# Substitutions in an antibody Fv against a bacterial rhodanese-related sulfurtransferase

Target sulfurtransferase sequence: MDVLDRIQAWHKAQCERGRDLSLGVKIETLKDAPGWNVHIDLAGTPLSGLTLAPYKEGATDKDWLAYRIREDRFEGVGDPTKLHALLYAFLDLAERTMKEQKRLERK

Starting Fv: VH: QVQLVQSGAEVKKPGSSVKVSCKASGGTFSKYAIHWVRQAPGQGLEWMGGILLAYDVIDYNQRFKGRVTITADESTSTAYMELSSLRSEDTAVYYCARHAVYYGFLDYLAYWGQGTLVTVSS VL: DIVMTQTPLSLSVTPGQPASISCRSSQSLLHYDLFSILHWYLQKPGQSPQLLIYFEDNRASGVPDRFSGSGSGTDFTLKISRVEAEDVGVYYCMQSLKSPLTFGQGTKLEIK

This is the structural model for those sequences.
Amino acid sequence: MDVLDRIQAWHKAQCERGRDLSLGVKIETLKDAPGWNVHIDLAGTPLSGLTLAPYKEGATDKDWLAYRIREDRFEGVGDPTKLHALLYAFLDLAERTMKEQKRLERK
Amino acid sequence: QVQLVQSGAEVKKPGSSVKVSCKASGGTFSKYAIHWVRQAPGQGLEWMGGILLAYDVIDYNQRFKGRVTITADESTSTAYMELSSLRSEDTAVYYCARHAVYYGFLDYLAYWGQGTLVTVSS
Amino acid sequence: DIVMTQTPLSLSVTPGQPASISCRSSQSLLHYDLFSILHWYLQKPGQSPQLLIYFEDNRASGVPDRFSGSGSGTDFTLKISRVEAEDVGVYYCMQSLKSPLTFGQGTKLEIK
């Protein structure tokens, strides 16, 4: 399933939970450098309360990304080629977290 | 298990060169940046340069005016720092240090070698 | 080069009391408005430096929770809520936002 389809499904699922409409997904271009800024609100989702220590990679000013989870928000930045990678990083984590929660509930 | 094991202490004369080795274990050697940091007796920490083989990145502190050469050998998982035209003020403990993550160069120094004392005296 | 300035350069603390060390950078250490590329190290007597805090306020593995970091883009603080004898050594802040990587001058912490 394409990353675009998966982020759409994520947002639709959160809307179906009756979540505050001011919370959601923001994808913007950076203001002072070429690149992307991704903000995903986690409050009222199965990921509420999750933290992720900052992760940073890349060796050049043309190949970089960074992201974290803090205060009920996924925040990610990356060079112009990293939108897919940022969304994938979030979706992979979200899907694994929800799968693990289901497993623990059955125990 | 991450370990950085450095070569032993050396005594050198002014004008000579020294080459310090740093053998790294844990993970894929070429994908981690290795940095060199020195500390003169009673002084603070000074970055000398670093290498990330997977991206062919090598960078140096220009303060050393081309006297430092950093290399690495993936087959032995060993990084080297060579400092030429030694002066008495180059007497210091030389550390290698490594990042915790793959493919980063400008990151935190998570793991440190034991240090190598280089003494420059006539 | 980004200049890192630590204060104080020396600190004597009674065991069990708090300690606070400041670090100021000559330019913002914020990586694309996300988090600051500022780290703290402790060098105990006769040892290699060891990582305490990375990216401003994240404790490294095995570091006790009495250590905490805080700051803004240029002004950073390391706090020890209750100093213990094992905390003796020299504390360094370091930035790795831009080459060359630069350290503060160090803060020597001693027990009264």
């Amino acid at each position: 399933m394409d990353v675009l389809d998966r982020i759409q499904a994520w947002h639709k699922a959160q809307c179906e939970r009756g979540r505050d409409l001011s919370l959601g997904v923001k994808i913007e271009t950076l203001k002072d450098a070429p690149g992307w800024n991704v903000h995903i609100d986690l409050a009222g989702t199965p990921l509420s309360g999750l933290t992720l220590a900052p992760y940073k990679e890349g060796a050049t000013d043309k190949d970089w990304l960074a992201y974290r989870i803090r205060e009920d928000r996924f925040e990610g930045v990356g060079d112009p080629t990293k939108l897919h990678a940022l969304l994938y990083a979030f979706l992979d984590l979200a899907e694994r977290t929800m799968k693990e929660q289901k497993r623990l509930e059955r125990k | 298990q991450v370990q950085l094991v450095q070569s032993g202490a050396e005594v050198k004369k002014p004008g000579s060169s020294v080459k310090v080795s740093c053998k790294a274990s844990g993970g894929t050697f070429s994908k981690y940046a290795i940095h060199w940091v020195r500390q003169a007796p009673g002084q603070g920490l000074e970055w000398m340069g670093g290498i990330l083989l997977a991206y062919d990145v090598i960078d140096y502190n220009q303060r050393f005016k081309g006297r430092v050469t950093i290399t690495a050998d993936e087959s032995t998982s060993t990084a080297y720092m060579e400092l030429s035209s030694l002066r008495s003020e180059d007497t210091a403990v030389y550390y290698c240090a490594r990042h915790a993550v793959y493919y980063g160069f400008l990151d935190y120094l998570a793991y440190w070698g034991q240090g190598t004392l280089v003494t420059v005296s006539s | 080069d980004i200049v890192m300035t630590q204060t104080p350069l020396s600190l004597s603390v009674t065991p069990g009391q708090p300690a606070s060390i400041s670090c100021r950078s000559s330019q913002s250490l914020l990586h694309y408005d996300l988090f600051s590329i500022l780290h703290w190290y402790l060098q105990k007597p006769g040892q290699s430096p060891q990582l305490l805090i990375y990216f401003e306020d994240n404790r490294a593995s095995g570091v006790p929770d009495r250590f905490s970091g805080s700051g803004s883009g240029t002004d950073f603080t390391l706090k020890i809520s209750r100093v213990e004898a094992e905390d003796v050594g020299v504390y360094y802040c370091m930035q790795s936002l831009k080459s060359p990587l630069t350290f503060g001058q160090g803060t020597k912490l001693e027990i009264k």

The site comprised strands bearing Tyr55, Lys56, Glu57, Trp64, Ala66, Arg68, Arg70, Glu75 and Val77, together with loop residues including Leu30, Asp32, Ala33, Thr51 to Pro54, Gly58 and Ala59. Target residues carry no prefix, while H: and L: mark the binder's heavy and light chains, each numbered sequentially.

All structures and binding outcomes were computed, not measured. Each trial modified the baseline, the best design up to that point.

## Trial 1: aspartate in place of L:Ile37

L:Ile37, in CDR-L1, lay against Lys56. Aspartate here was predicted to improve binding and entered the baseline. It kept the contact and added a salt bridge, probably supplying the countercharge that isoleucine could not. Nearby, L:Ser96 gained a backbone hydrogen bond to Lys56, while L:His31 and L:Asn58 loosened their contacts.

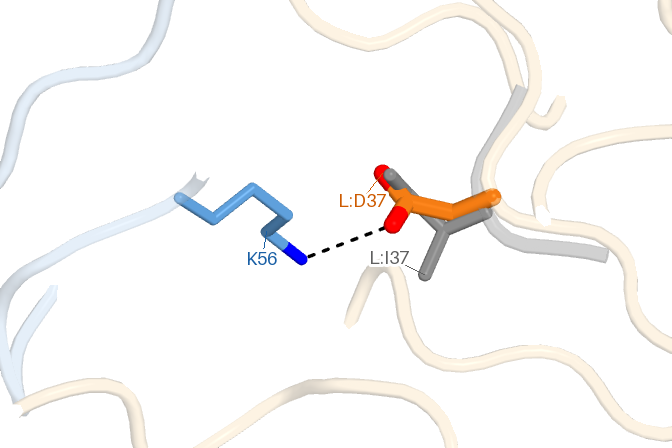
Aspartate (orange) in place of L:Ile37 (gray), with target Lys56 (blue). In every panel, a dashed line is a polar contact in that particular model; the text follows the consensus of the predictions, so the two can differ.

## Trial 2: leucine in place of H:Tyr103

H:Tyr103, in CDR-H3, touched Glu57 and hydrogen-bonded to Gly58, backbone to backbone. Leucine left predicted binding essentially unchanged and was not adopted. Both interactions persisted, suggesting that neither needed the ring.

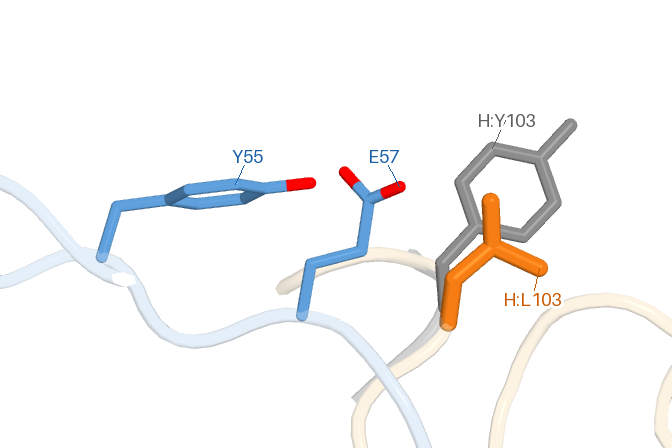
Leucine in place of H:Tyr103, with target Tyr55 and Glu57.

## Trial 3: lysine in place of H:Val101, phenylalanine in place of L:His31

H:Val101 in CDR-H3 contacted Tyr55, while L:His31 in CDR-L1 only grazed Lys56, Trp64, Ala66 and Val77. The pair was predicted to improve binding, and both were carried forward. Lysine retained the Tyr55 contact, and phenylalanine settled against the residues histidine had grazed. A larger, less polar ring plausibly suited this mostly hydrophobic patch, although neither substitution was tested alone.

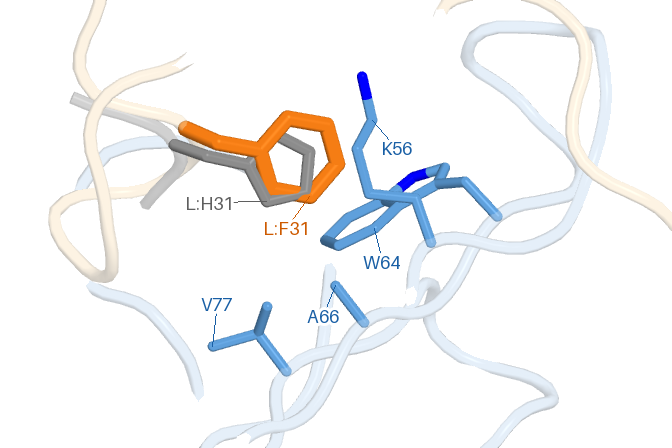
Phenylalanine in place of L:His31, with target Lys56, Trp64, Ala66 and Val77.

## Trial 4: glycine in place of L:Tyr32

L:Tyr32, in CDR-L1, rested on Ala33 and Trp64. Glycine was predicted to impair binding severely and was discarded. It merely brushed Leu30 and Val77, and L:Phe35 lost contact with Lys56. Removing the side chain probably uncovered hydrophobic surface and loosened the loop.

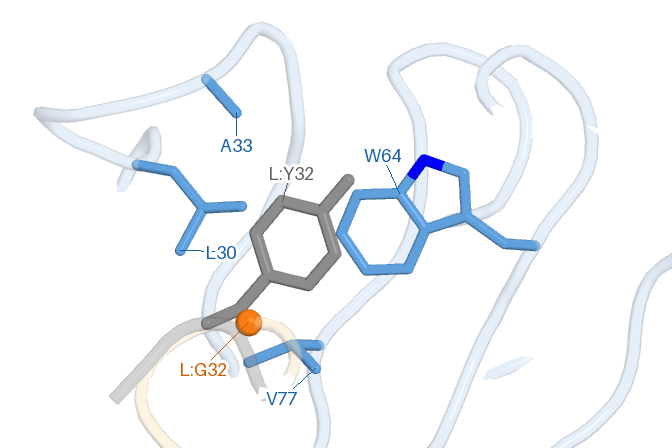
Glycine in place of L:Tyr32, with target Leu30, Ala33, Trp64 and Val77.

## Trial 5: phenylalanine in place of L:Asn58

L:Asn58, in CDR-L2, scarcely reached Ala53, Pro54 and Arg70. Predicted binding improved with phenylalanine, which joined the baseline. The ring lay against those residues and Thr51, apparently covering nonpolar surface that the short, polar asparagine had left open.

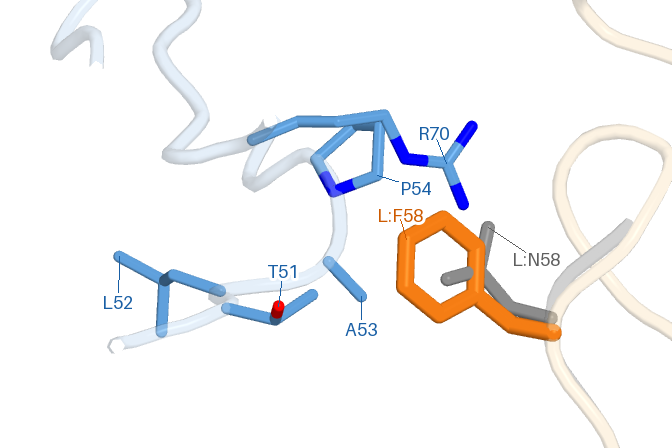
Phenylalanine in place of L:Asn58, with target Thr51 to Pro54 and Arg70.

## Trial 6: leucine in place of L:Asp57, aspartate in place of L:Ser96

L:Asp57 in CDR-L2 formed a salt bridge with Arg70, and L:Ser96 in CDR-L3 made a backbone hydrogen bond to Lys56. Together the substitutions were predicted to impair binding, so the baseline stood. Leucine touched Arg70 without pairing its charge, while L:Asp96 formed a salt bridge with Lys56 and L:Asp37 lost its packing there. Another acid at an already paired lysine may not have offset the loss at Arg70.

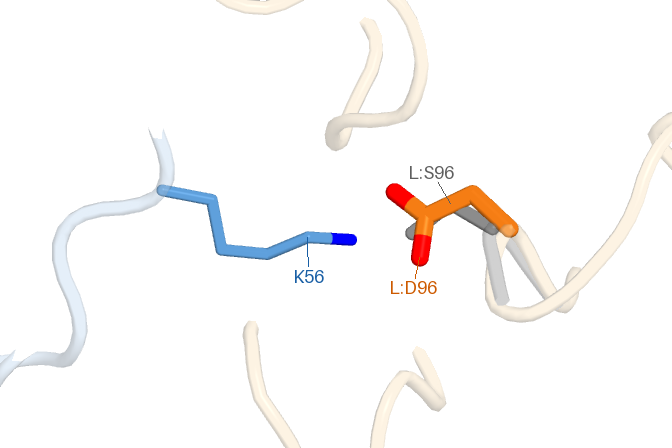
Aspartate in place of L:Ser96, with target Lys56.

## Trial 7: glutamine in place of L:Asp37

L:Asp37 held Lys56 through close contact and a salt bridge. Glutamine was predicted to impair binding greatly and was rejected. It still touched the lysine and hydrogen-bonded to it, but the backbone bonds from H:Tyr102 to Tyr55 and H:Phe105 to Gly58 disappeared. A neutral amide seemed a poor replacement for the charge.

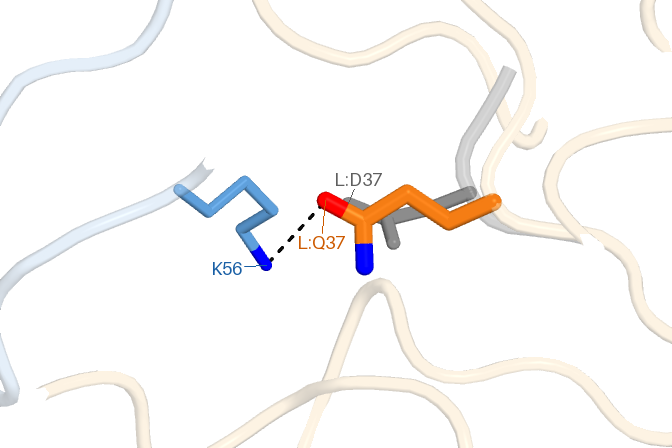
Glutamine in place of L:Asp37, with target Lys56.

## Trial 8: methionine in place of H:Val57, lysine in place of L:Asp57

H:Val57 in CDR-H2 touched Ala59, and L:Asp57 paired with Arg70. Predicted binding fell sharply, and neither substitution was kept. Methionine preserved the Ala59 contact, whereas lysine found no stable partner. Reversing the charge beside Arg70 was the likelier cause, though it was not isolated.

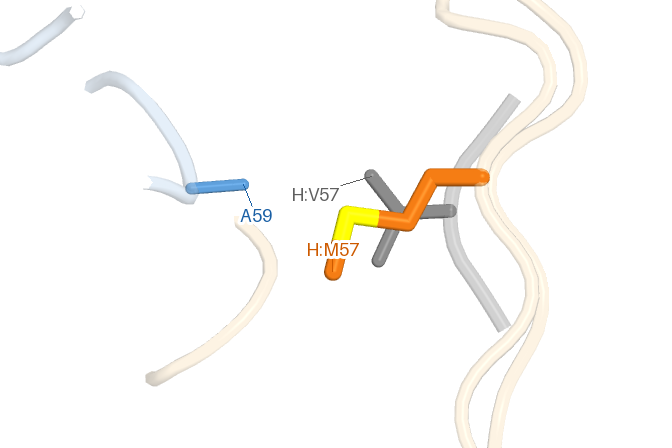
Methionine in place of H:Val57, with target Ala59.

## Trial 9: isoleucine in place of H:Tyr102, aspartate in place of L:Phe58

H:Tyr102 in CDR-H3 made a backbone hydrogen bond to Tyr55, while L:Phe58 covered Thr51, Ala53, Pro54 and Arg70. The combination was predicted to impair binding and was dropped. Isoleucine kept the backbone bond, and aspartate exchanged the ring's contacts for a salt bridge with Arg70. Since L:Asp57 already paired with that arginine, nonpolar coverage was probably worth more.

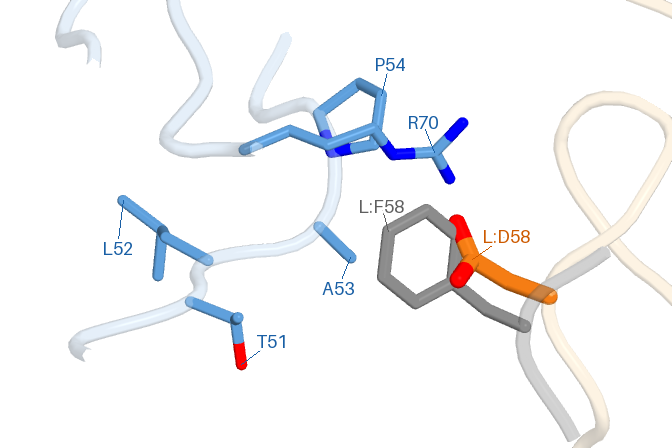
Aspartate in place of L:Phe58, with target Thr51 to Pro54 and Arg70.

## Trial 10: threonine in place of H:Lys101

H:Lys101 leaned on Tyr55. Threonine made no appreciable difference to predicted binding, so lysine stayed. The contact survived, suggesting that neither length nor charge mattered much here and pointing indirectly to L:Phe31 as the main contributor in trial 3.

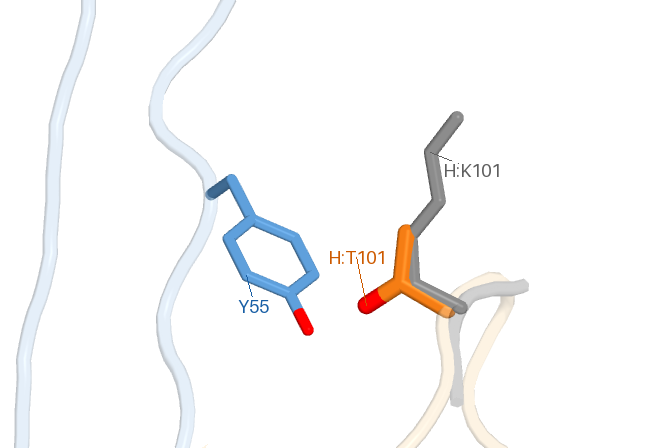
Threonine in place of H:Lys101, with target Tyr55.

## Trial 11: tryptophan in place of L:Phe58

L:Phe58 spanned Thr51, Ala53, Pro54 and Arg70. With tryptophan, binding was predicted to remain similar, and the baseline kept phenylalanine. The larger ring also reached Leu52, but phenylalanine apparently covered the useful surface already.

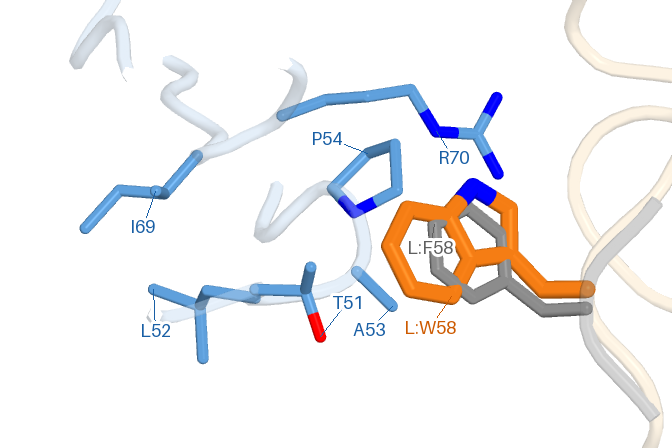
Tryptophan in place of L:Phe58, with target Thr51 to Pro54, Ile69 and Arg70.

## Trial 12: tyrosine in place of L:Phe31

L:Phe31 sat against Lys56, Trp64, Ala66 and Val77. Tyrosine was predicted to be about neutral for binding and was not retained. It touched the same residues, so its hydroxyl appeared tolerated but unproductive.

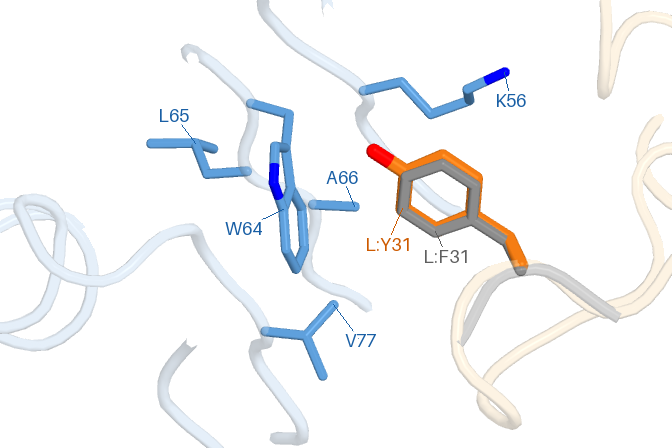
Tyrosine in place of L:Phe31, with target Lys56, Trp64, Leu65, Ala66 and Val77.

## Trial 13: glutamate in place of L:Tyr54, leucine in place of L:Phe55

The framework residue L:Tyr54 touched Ala53, and L:Phe55 in CDR-L2 contacted Pro54 and Lys56. This pair was predicted to impair binding severely and was discarded. The binder could not be placed reliably, so no new contacts could explain the result. Losing adjacent rings, with a charge introduced beside Ala53, may have undermined the fit against this nonpolar loop.

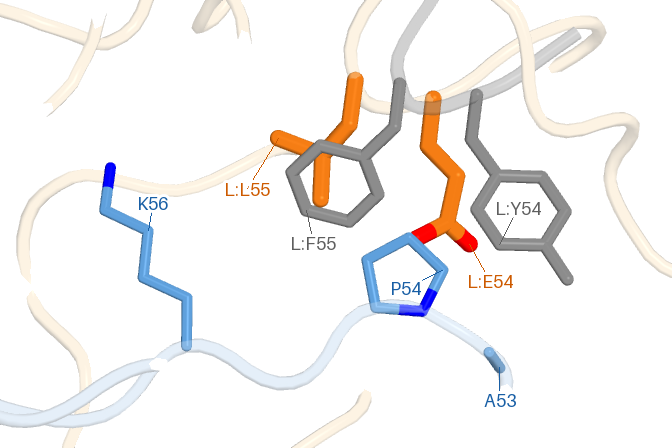
Glutamate in place of L:Tyr54 and leucine in place of L:Phe55, with target Ala53, Pro54 and Lys56.

## Trial 14: arginine in place of H:Phe105

H:Phe105, in CDR-H3, touched Ala59 and shared a backbone hydrogen bond with Gly58. Predicted binding hardly changed with arginine, and the baseline stood. Arginine kept the Ala59 contact, hydrogen-bonded to that residue's backbone and formed a salt bridge with Asp61. Loss of the Gly58 bond and the cost of desolvating charges may have cancelled these gains.

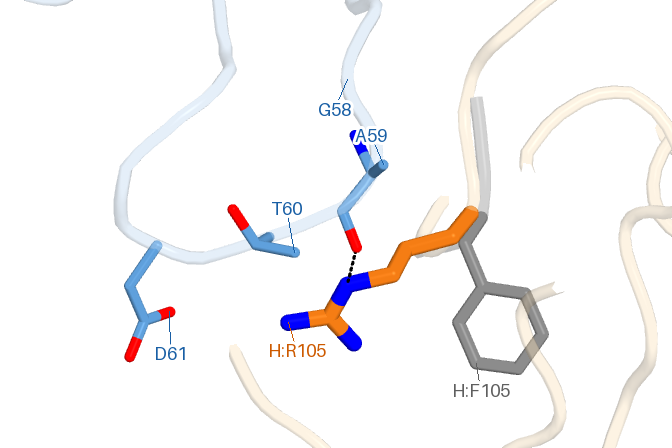
Arginine in place of H:Phe105, with target Gly58, Ala59, Thr60 and Asp61.

## Trial 15: asparagine in place of L:Asp33, isoleucine in place of L:Asp37

In CDR-L1, L:Asp33 lay near the like-charged Asp32, and L:Asp37 paired with Lys56. The substitutions were predicted to impair binding greatly and were rejected. Asparagine made no lasting contact, isoleucine touched Lys56 without a salt bridge, and heavy-chain contacts with Tyr55, Gly58 and Ala59 were lost. In line with trials 1 and 7, losing the bridge probably outweighed any relief of repulsion.

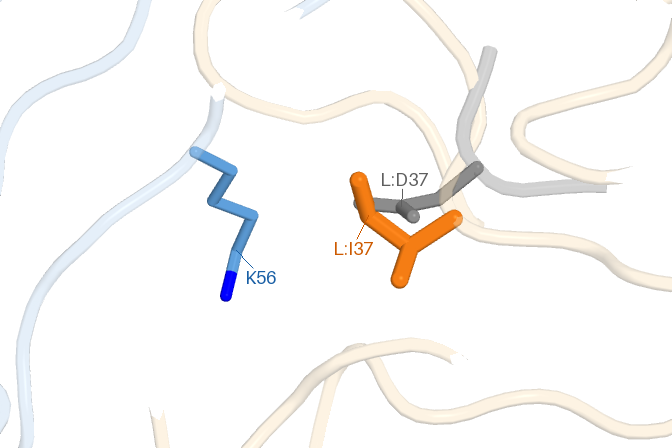
Isoleucine in place of L:Asp37, with target Lys56.

## Trial 16: isoleucine in place of both L:Tyr32 and L:Phe35

L:Tyr32 contacted Ala33 and Trp64, and its CDR-L1 neighbor L:Phe35 contacted Pro54, Lys56 and Ala66. The isoleucines were predicted to impair binding, so both rings stayed. L:Ile32 met Leu30, Trp64 and Val77 but not Ala33, L:Ile35 missed Ala66, and heavy-chain contacts with Gly58 and Ala59 thinned. Shorter, branched side chains may have fitted less well, though their separate effects were unresolved.

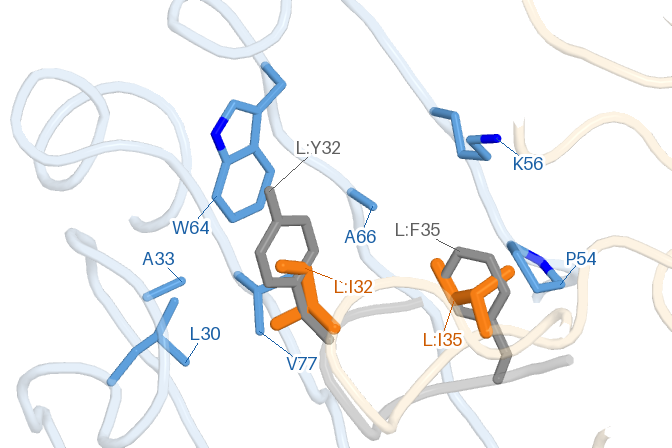
Isoleucine in place of L:Tyr32 and L:Phe35, with target Leu30, Ala33, Pro54, Lys56, Trp64, Ala66 and Val77.

## Trial 17: tryptophan in place of L:Phe31

L:Phe31 occupied the patch formed by Lys56, Trp64, Ala66 and Val77. Tryptophan was predicted to impair binding and was not kept. It retained those contacts and added Leu65, so the contacts alone did not explain the decline. The indole may have been too bulky for a space that accepted phenylalanine and tyrosine.

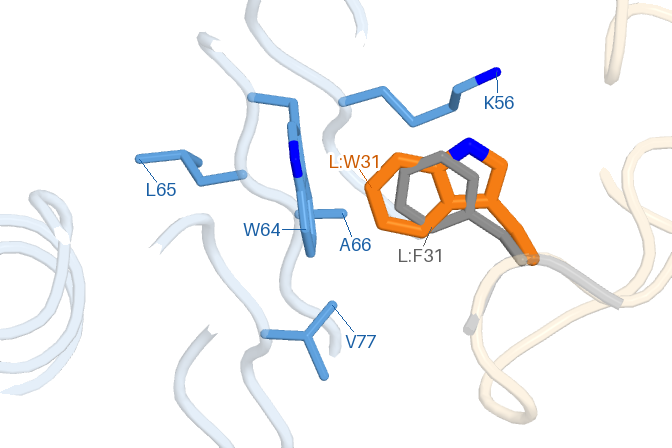
Tryptophan in place of L:Phe31, with target Lys56, Trp64, Leu65, Ala66 and Val77.

## The final design

The best design was the baseline reached in trial 5, carrying H:Lys101, L:Phe31, L:Asp37 and L:Phe58. It was predicted to bind far better than the starting Fv, and its interface was modelled with confidence.

Final Fv: VH: QVQLVQSGAEVKKPGSSVKVSCKASGGTFSKYAIHWVRQAPGQGLEWMGGILLAYDVIDYNQRFKGRVTITADESTSTAYMELSSLRSEDTAVYYCARHAKYYGFLDYLAYWGQGTLVTVSS VL: DIVMTQTPLSLSVTPGQPASISCRSSQSLLFYDLFSDLHWYLQKPGQSPQLLIYFEDFRASGVPDRFSGSGSGTDFTLKISRVEAEDVGVYYCMQSLKSPLTFGQGTKLEIK

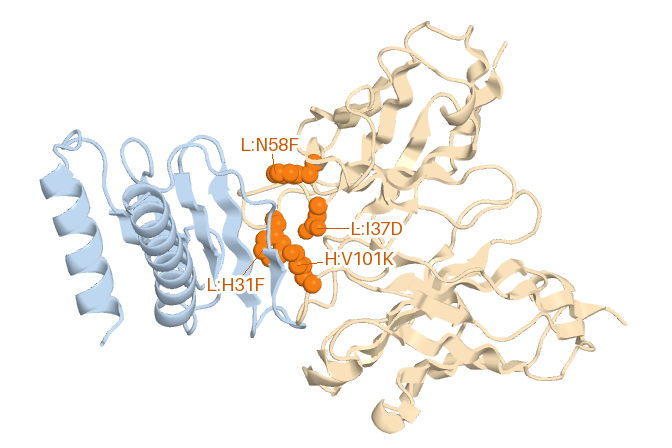
The final complex, with the target pale blue, the binder pale orange and side chains that differ from the start as orange spheres.

## What the predictions favored

The predictions favored acids opposite the target's basic residues: L:Asp37 at Lys56 and, on the evidence of paired substitutions, L:Asp57 at Arg70. Around these they favored aromatic rings, with phenylalanine or tyrosine at L:31 against Trp64, Ala66 and Val77, and phenylalanine or tryptophan at L:58 against the loop ending at Pro54. L:Tyr32 was worth keeping, as apparently were L:Phe35, L:Tyr54 and L:Phe55, although these last were never changed alone.

The heavy chain engaged Tyr55 to Ala59 in good part through backbone hydrogen bonds, and tolerated the side chains tried at H:101, H:103 and H:105 without gain. The changes to avoid were removing either key acid, stripping away the light-chain rings and placing tryptophan at L:31. New salt bridges to already paired residues did not make up for lost interactions.